The target was a transcriptional regulator, or possibly one domain of it. Its binding site spanned several helices and loops, with a hydrophobic patch bordered by charged and polar side chains.

Target sequence: MNDLLSRALELQHLAHGLMYLGTDGAPIYSDAFSRLNKEVLLKSDSLYSSKGADIEEEANLCLALLMGYNATIYDNGDKEQKKQAVIERICKVLEQLPNSLLKVRLLTYCYGEVYEESMLQEVHSIIDNWDKNILTSDQMEIIGELKNIEENPYPFEELED

The starting design was a 63-residue minibinder that met this site mainly through its second helix, with further contacts from its first.

Starting sequence: SKDRSHLPKEDREILKRHDKDLAEFQFKLKAMLKSGKYSVKDLSETRDVVKLFQRIIHHIENK

Predicted complex (target, then binder):
């Protein structure tokens, strides 16, 4: 029997794999891409109505949902509504969550959706306290993703005229 | 854009293909917006594909 935390962590893993599919040179549009997009959407929807029992479980659940809905390109018509509801849940979680890698991940992926400068300032204040000589691979990964979001801040920006 | 001369030839070829795909989807997104026929919801799949290519390109460039 998988508990809620295990299911959330599995979704985070699948969403991460989808986010970086194709970095090894394989064609992006493949059977693996289609299957993973479908699986991530289904698992996100299966967890959407769940609630964590404590702040850390709720934080991991919300991270999984935000990563899942961001990673999959598939949409049954209500993905953007669900994504916004998850972001609202995350805002409440962030008020209670201590500074941590988990909090940096939540802030990073939220910033990539709403582009609130206060979120960007807060995530940098946390990262600035990390010892740059001994970053873990997970810390380096999220710093890289934050840099990607900062360098590509808004897909519609290049279309504004 | 970033200088890619330090990357292996294989990675530069992957990036050229992804650059082409990104430009194609950005052009499609711009055309959809200018037509005035599409809601934000209709545009979201194309937006998400653009974000995917941007992330992949960034990752390969900085690995």
């Amino acid at each position: 029997m998988n508990d809620l935390l295990s299911r959330a962590l599995e979704l985070q893993h699948l969403a991460h794999g989808l986010m970086y599919l194709g970095t090894d040179g394989a064609p992006i549009y493949s059977d693996a891409f289609s299957r993973l997009n479908k699986e991530v959407l289904l698992k996100s929807d299966s967890l959407y109505s769940s609630k964590g029992a404590d702040i850390e479980e709720e934080a991991n659940l919300c991270l999984a949902l935000l990563m899942g809905y961001n990673a999959t390109i598939y949409d049954n018509g209500d993905k953007e509504q669900k994504k916004q509801a998850v972001i609202e849940r995350i805002c409440k979680v962030l008020e209670q969550l201590p500074n941590s890698l988990l909090k940096v991940r939540l802030l990073t992926y939220c910033y990539g959706e709403v582009y609130e400068e206060s979120m960007l300032q807060e995530v940098h204040s946390i990262i600035d306290n990390w010892d740059k000589n001994i970053l873990t691979s997970d810390q380096m990964e999220i710093i890289g993703e934050l840099k990607n979001i900062e360098e590509n801040p808004y897909p519609f920006e290049e279309l504004e005229d | 854009s970033k200088d890619r001369s330090h990357l292996p030839k294989e990675d530069r070829e992957i990036l050229k293909r992804h650059d082409k795909d990104l430009a194609e989807f950005q052009f499609k997104l711009k055309a959809m917006l200018k037509s005035g026929k599409y809601s934000v919801k209709d545009l979201s799949e194309t937006r998400d594909v653009v974000k995917l290519f941007q992330r992949i390109i960034h990752h390969i460039e900085n690995k």

All structures and outcomes here were computed, and no affinity was measured. Each variant was compared with the parent sequence, meaning the best design up to that point. Mutations always refer to the binder.

## Variant 1

Glu45Phe, Asp48Ser and Leu52Phe together yielded a much tighter predicted binder. All three lay on helix 2. Leu52 had rested against target Phe33, and the larger phenylalanine also reached Ile28 in the same hydrophobic patch. Asp48 had formed a salt bridge with target Lys79 but sat close to the negative Glu80. Serine hydrogen-bonded to that lysine and packed on target Ile73, probably relieving the repulsion. Phe45 also settled against Ile73, which the glutamate had only grazed. No single mutation could be credited, and all three entered the parent sequence.

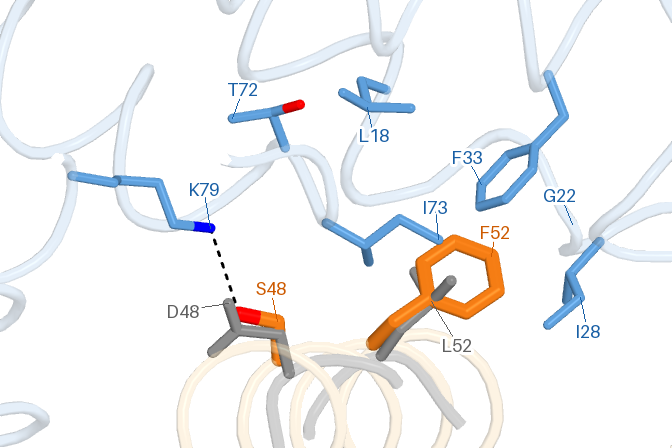
Leu52Phe and Asp48Ser, with old side chains in gray, new ones in orange, and target residues including Ile28, Phe33, Ile73 and Lys79 in blue. Here and below, any dashes link polar atoms that lie close in one sampled model; the text follows the consensus of the predictions, so the two can differ.

## Variant 2

With Arg17Lys, Phe52Asn and His58Glu, predicted affinity was severely compromised. The binder could not be placed reliably, leaving only the old contacts as clues. Asparagine removed the ring that had covered target Ile28 and Phe33, a likely cost on so oily a surface. His58 had lain against target Lys147 and Asn148, while Arg17 had hardly touched the target.

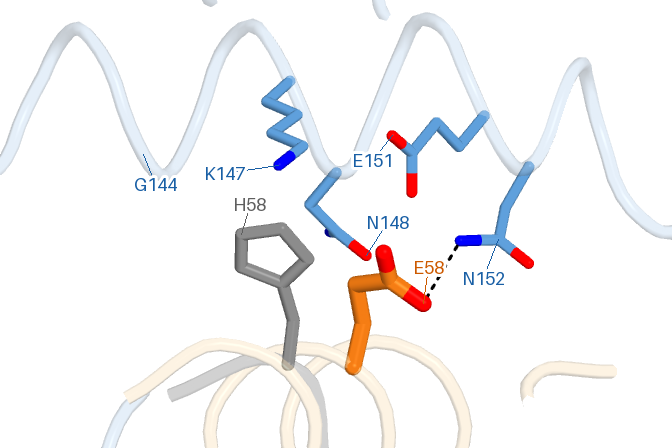
His58Glu beside target Lys147, Asn148 and Glu151.

## Variant 3

The Ile14His, Lys41Thr and Gln54Ser mutations sharply reduced modelled affinity. On helix 1, Ile14 had covered target Asp24 and Gly25, whereas histidine kept only Gly25. Thr41 gained a hydrogen bond to the backbone of target Gly77, and Ser54 traded packing on target Asn152 for a hydrogen bond. These polar bonds, which compete with water, may not have repaid the lost packing.

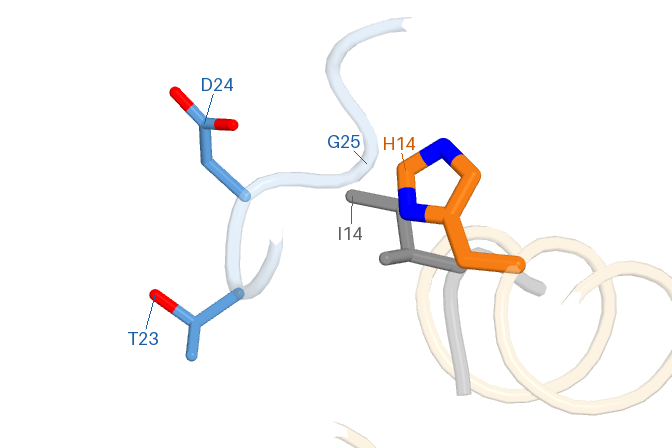
Ile14His next to target Thr23, Asp24 and Gly25.

## Variant 4

Checked in silico, Ile14Tyr, Phe25Met and Arg55Val looked like a major downgrade. No dependable pose emerged. In the parent, Arg55 on helix 2 had stretched along target Met19 and Glu145, and valine offered neither its reach nor its charge. That was a plausible cause, although Ile14 had also touched the target, at Asp24 and Gly25. Phe25 had made no steady contact.

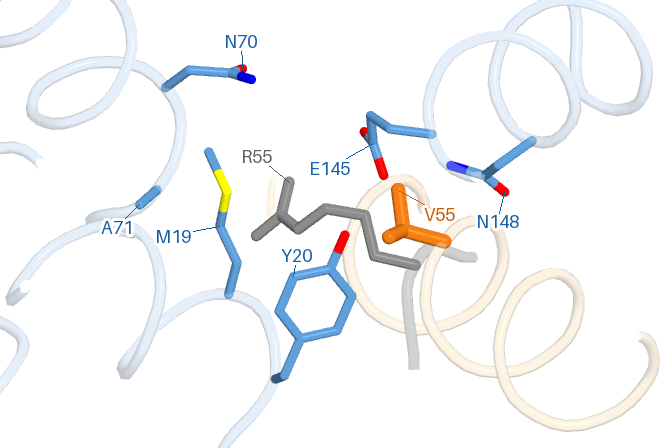
Arg55Val laid onto the parent's pose, near target Met19, Tyr20 and Glu145.

## Variant 5

Ile56Tyr, His59Trp and Ile60Ala were marked as a far worse binder by the prediction. Near the end of helix 2, all three original residues had packed on target Thr23. Tyr56 kept that contact but exchanged target Tyr20 for Ile28, Trp59 left Thr23 and reached target Glu141 and Gly144, and Ala60 lost steady contact altogether. The new mix of sizes probably fitted this surface less closely.

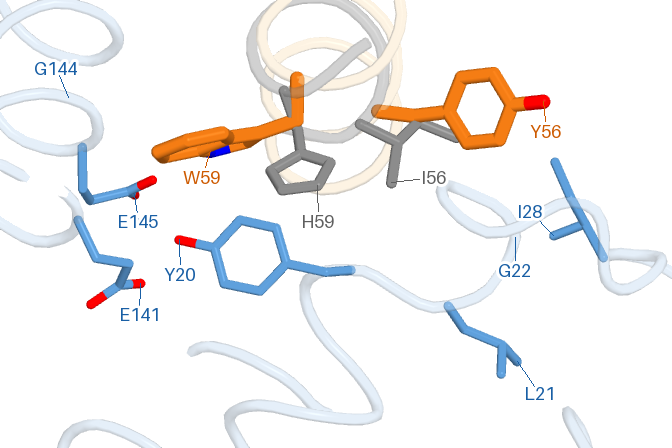
Ile56Tyr and His59Trp among target Tyr20, Gly22, Ile28, Glu141 and Gly144.

## Variant 6

Applied to the parent, Lys51Asn, Phe52Asn and Arg55Val yielded a much looser predicted binder, with no trustworthy pose. Lys51 had made a salt bridge with target Glu113 and a hydrogen bond to Asn70. Phe52 had covered the hydrophobic patch, and Arg55 had lain along target Met19 and Glu145. The middle of helix 2 presumably lost charge pairing and packing at once.

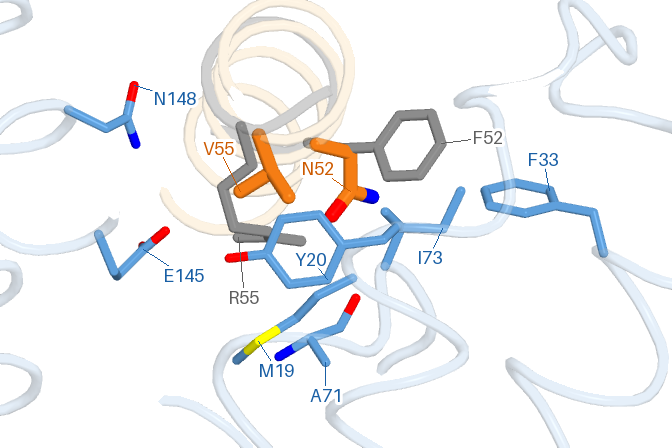
Phe52Asn and Arg55Val overlaid on the parent's pose, with target Met19, Phe33, Ile73 and Glu145.

## Variant 7

For Leu43Phe, Phe45Tyr and Phe52Val, computed affinity fell steeply. Tyr45 preserved the packing on target Ile73, and position 43 went from marginal contact to none that held. The clearest change was at Val52, which lost target Phe33 and only brushed Ile28 and Ile73. Valine is hydrophobic, but it seemed too short to fill this patch.

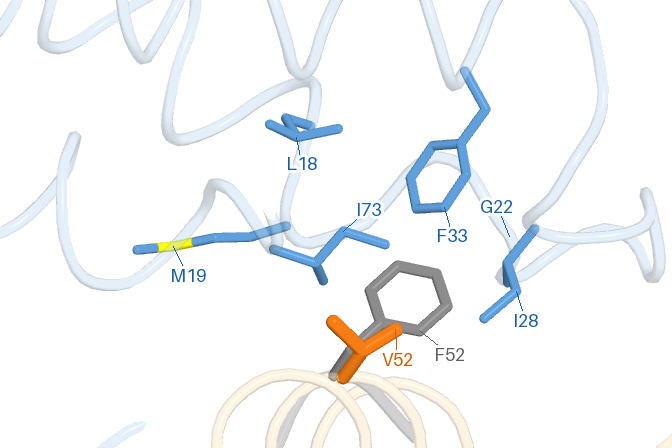
Phe52Val facing target Ile28, Phe33 and Ile73.

## Variant 8

The Phe25Arg, Arg47Leu and Lys51Asn mutations badly compromised predicted affinity, and the binder's placement became uncertain. Arg47 and Lys51, a helical turn apart, had both formed salt bridges with target Glu113. Arg47 had also hydrogen-bonded to the target backbone at Gly112 and Glu113. Neutral replacements probably left that acidic spot without a partner, while the new arginine sat away on helix 1.

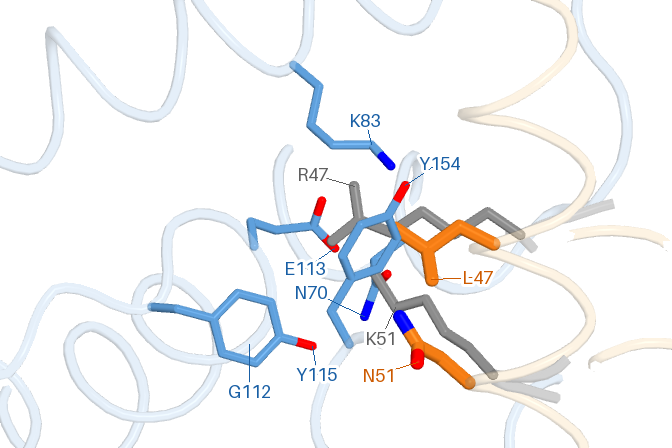
Arg47Leu and Lys51Asn placed on the parent's pose, near target Asn70, Gly112, Glu113 and Tyr154.

## Variant 9

In the model, Leu29Val, Phe45Asp and Ser48Tyr looked like a large step down. Asp45 gave up target Ile73 and put its negative charge beside target Asp75. Tyr48 found hydrogen bonds to target Glu80 and Lys83, but the binder shifted and lost packing elsewhere. Charge repulsion and crowding could both have contributed. Val29 only skimmed target Phe156.

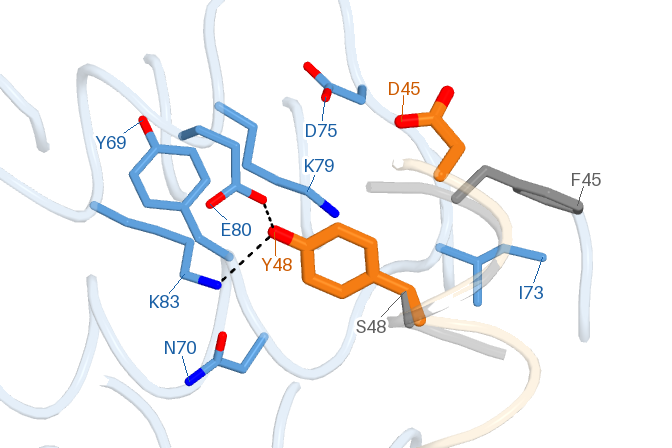
Ser48Tyr and Phe45Asp with target Ile73, Asp75, Lys79, Glu80 and Lys83.

## Variant 10

The prediction for Arg17Asn, Ser48Ala and Gln54Met was a far worse binder, without a reliable pose. Alanine lacked the hydroxyl through which Ser48 had bonded to target Lys79. Methionine replaced a polar amide that had rested on target Asn152, and Arg17 had been peripheral. Lost polar character may have mattered, but the old contacts did not fully explain so large a drop.

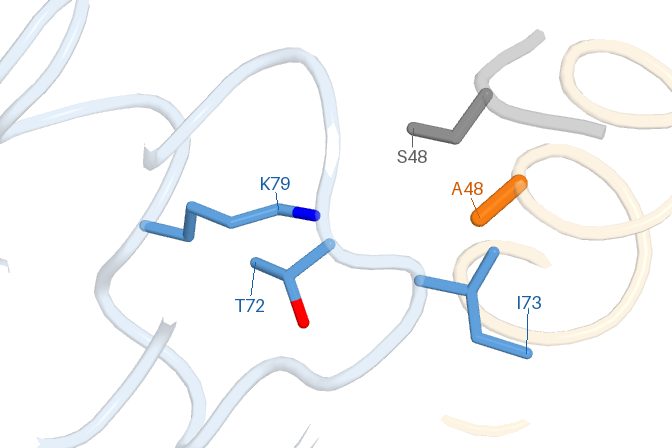
Ser48Ala beside target Thr72, Ile73 and Lys79.

## Variant 11

Lys30Asn, Ser48Phe and Phe53Val produced a much weaker binder in the model. Asn30 lost the lysine's packing on target Pro155 and Glu158. Phe48 lay against the target from Ala71 to Ile73 but could not hydrogen-bond to Lys79. Val53 scarcely reached target Ile28, where the ring had packed before. The added hydrophobic contact at position 48 apparently did not offset these losses.

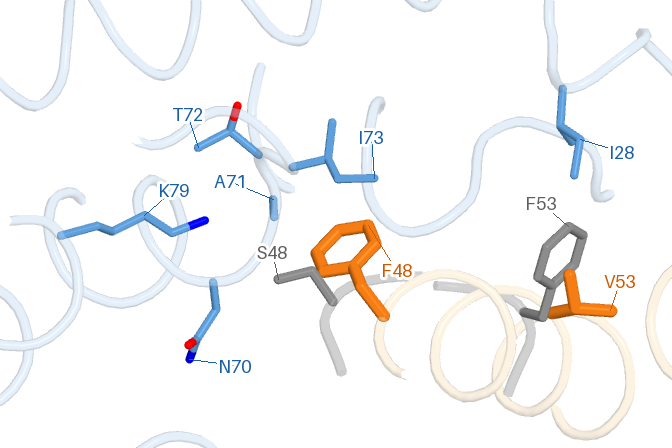
Ser48Phe and Phe53Val near target Ile28, Ala71, Thr72, Ile73 and Lys79.

## Variant 12

With Ile14Gln, Leu33Tyr and Arg55Glu, expected affinity was greatly reduced, and no convincing complex formed. Glu55 would have put a negative charge near target Glu145, a likely source of repulsion. The other mutations altered helix 1 contacts, those of Ile14 with target Asp24 and Gly25 and of Leu33 with target Tyr154, Pro155 and Leu159, so the cause could have been shared.

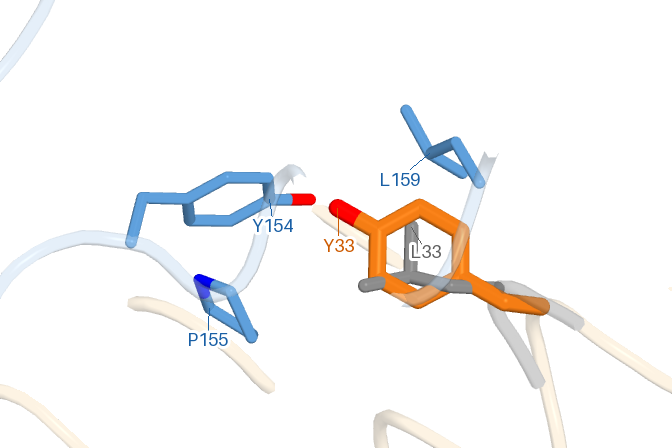
Leu33Tyr laid onto the parent's pose, beside target Tyr154, Pro155 and Leu159.

## Variant 13

The Arg47Leu, Val49Ile and Gln54Glu mutations cut predicted affinity heavily and left the pose unresolved. Leucine could reproduce neither Arg47's salt bridge with target Glu113 nor its hydrogen bonds to the target backbone. Ile49 added bulk where valine already touched target Ile73, and Glu54 introduced a charge by target Asn152. Any of these might have hurt.

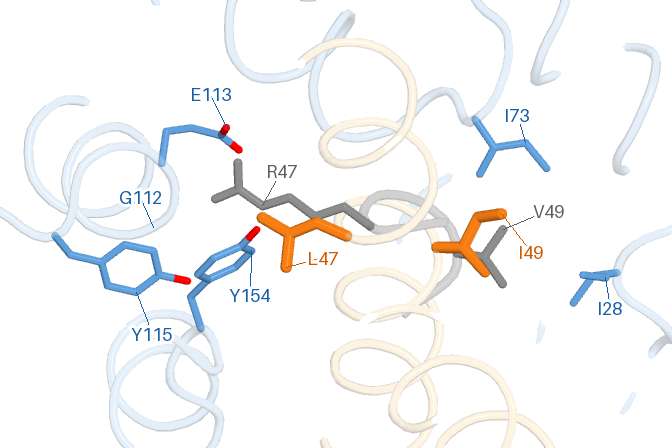
Arg47Leu and Val49Ile overlaid on the parent's pose, with target Ile73, Gly112, Glu113 and Tyr154.

## Variant 14

Tested computationally, Ile14Val, Lys30Gln and Arg55Pro looked like a severe downgrade. The binder had no well-defined position on the target. Proline removed the arginine that had packed on target Met19 and Glu145 and, lacking a backbone amide hydrogen, probably disturbed helix 2 as well. The other mutations shortened side chains that had touched target loops, Ile14 at Asp24 and Gly25, and Lys30 at Pro155 and Glu158.

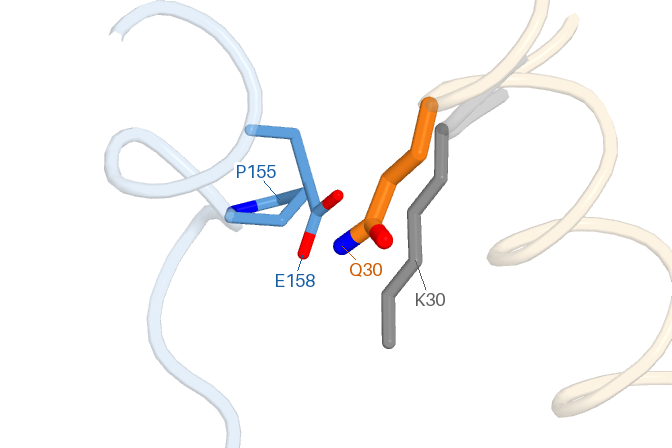
Lys30Gln placed on the parent's pose, next to target Pro155 and Glu158.

## Variant 15

Phe27Ala, Phe45Glu and Val49Ala were marked as a far better binder by the prediction. Position 45 returned to its starting glutamate, now against target Tyr74, and Ala49 still touched target Ile73. Nearby, the binder's Phe52 extended its contacts to target Met19 and Ile73, and its Phe25 reached target Ile28.

A smaller residue at 49 may have let these rings settle onto the patch, though no variant isolated that effect. Position 27 made no steady contact before or after. All three mutations were carried into the new parent sequence.

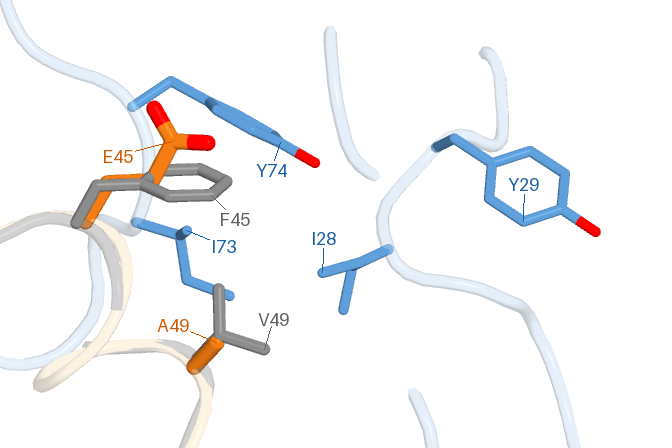
Phe45Glu and Val49Ala near target Ile28, Ile73 and Tyr74.

## Variant 16

Applied to this parent, Phe25Leu, Phe52Met and Gln54Ser yielded a looser predicted binder. Leu25 lost the contact with target Ile28. Met52 held on to target Ile28, Phe33 and Ile73 but not Met19, while Ser54 still packed on target Asn152. The aliphatic side chains seemed to cover the hydrophobic patch less fully than the rings had.

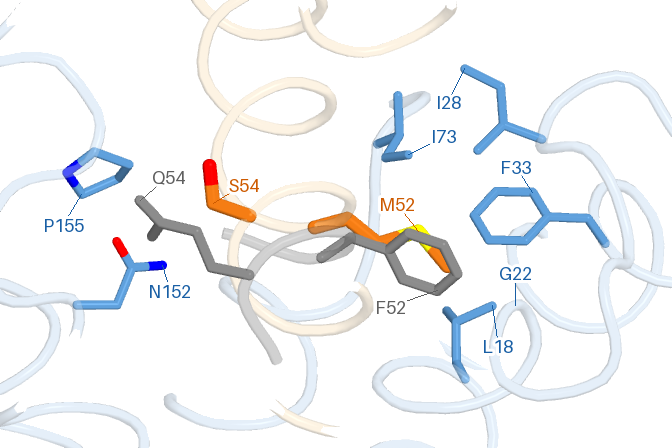
Phe52Met and Gln54Ser with target Ile28, Phe33, Ile73 and Asn152.

## Variant 17

For Glu45Ile, Arg55Gln and Ile60Thr, modelled affinity dropped a long way, and no credible pose remained. In this parent, Arg55 had formed a salt bridge with target Glu145, hydrogen-bonded to the backbone of Met19 and packed on Tyr20. Glutamine, shorter and neutral, was unlikely to do all of that. Glu45 had touched target Tyr74 and Ile60 target Thr23, so their replacement may also have contributed.

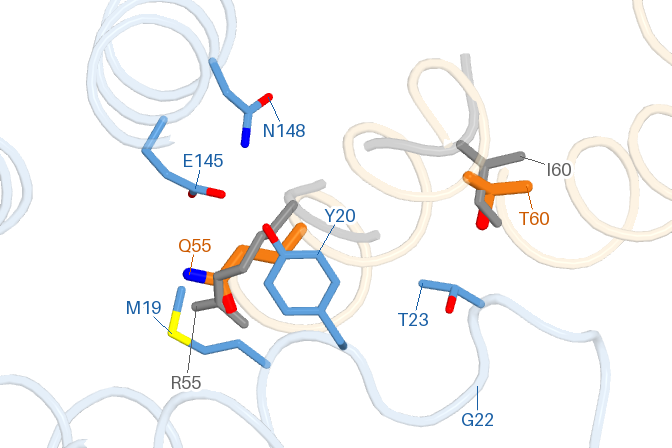
Arg55Gln and Ile60Thr among target Met19, Tyr20, Thr23 and Glu145.

## Variant 18

The Lys34Val, Ile56Ser and Ile60Lys mutations strongly compromised computed affinity. Ile56 had packed on target Tyr20 and Gly22, whereas serine made only glancing contact. Lys60 gained a hydrogen bond to the backbone of target Thr23, but the binder shifted and its Phe52 lost target Met19 and Ile28. Packing near the end of helix 2 may have helped seat that ring. Position 34 had little contact either way.

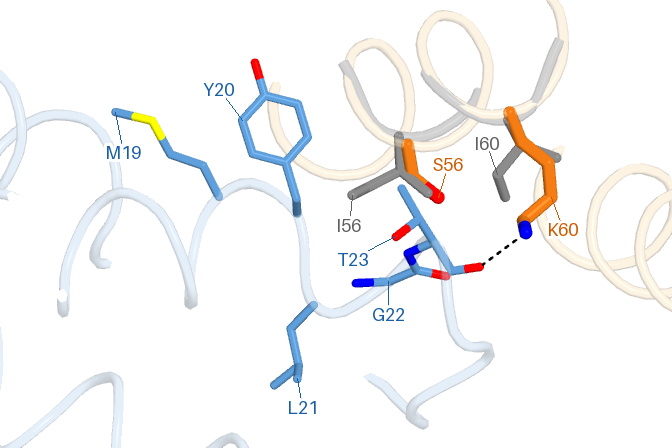
Ile56Ser and Ile60Lys beside target Tyr20, Gly22 and Thr23.

## Variant 19

Checked in silico, Phe52Tyr, His58Phe and His59Ala looked like a wash. Tyr52 kept the phenylalanine's packing and added a hydrogen bond to the backbone of target Gly22. Phe58 lay on target Lys147 and Asn148 as histidine had, while Ala59 retained target Tyr20 but lost Thr23. Each change may have been tolerated, or gains and losses may have cancelled. The parent sequence was kept.

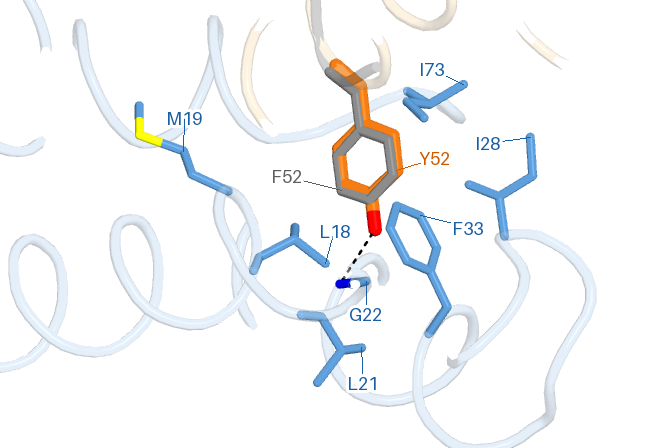
Phe52Tyr surrounded by target Met19, Gly22, Ile28, Phe33 and Ile73.

## What the predictions favored

The best design overall was variant 15, predicted to bind far better than the start. It differed from the starting sequence by Phe27Ala, Asp48Ser, Val49Ala and Leu52Phe.

Final sequence: SKDRSHLPKEDREILKRHDKDLAEFQAKLKAMLKSGKYSVKDLSETRSAVKFFQRIIHHIENK

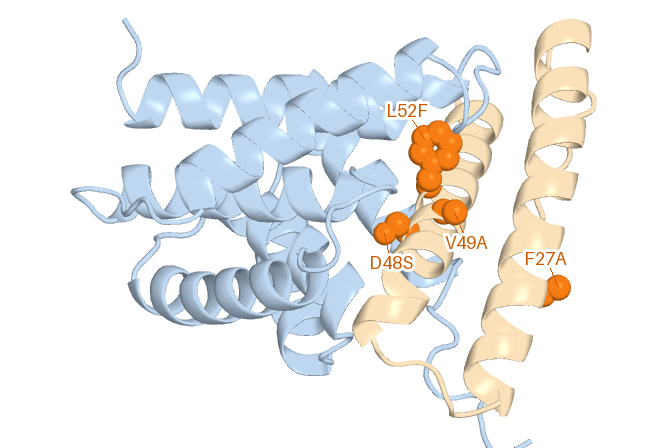
The final complex, with the target in pale blue, the binder in pale orange and side chains that differ from the start as orange spheres.

Because mutations always came in groups, the preferences at single positions remained inferences. Helix 2 carried the interface, and at its center the predictions favored an aromatic ring at binder position 52, phenylalanine or perhaps tyrosine, against target Met19, Ile28, Phe33 and Ile73. Small neighbors suited it: serine at 48, bonding to target Lys79, and alanine at 49. The binder's Phe25 and Phe53 added cover over target Ile28, while its isoleucines at 14, 56 and 60 packed along the target between Tyr20 and Gly25.

Around this core, the predictions favored long, positive side chains on the binder: Lys51 for target Glu113, Arg55 for target Glu145 and the Met19 backbone, and Arg47 beside target Tyr154. Every variant that replaced one of these lacked a reliable pose. The predictions also argued against short or small polar residues at 52, bulky rings at 48, a negative charge facing target Asp75 or Glu145, and proline within helix 2. Extra hydrogen bonds did not bring a predicted improvement in variants that gave up core hydrophobic packing.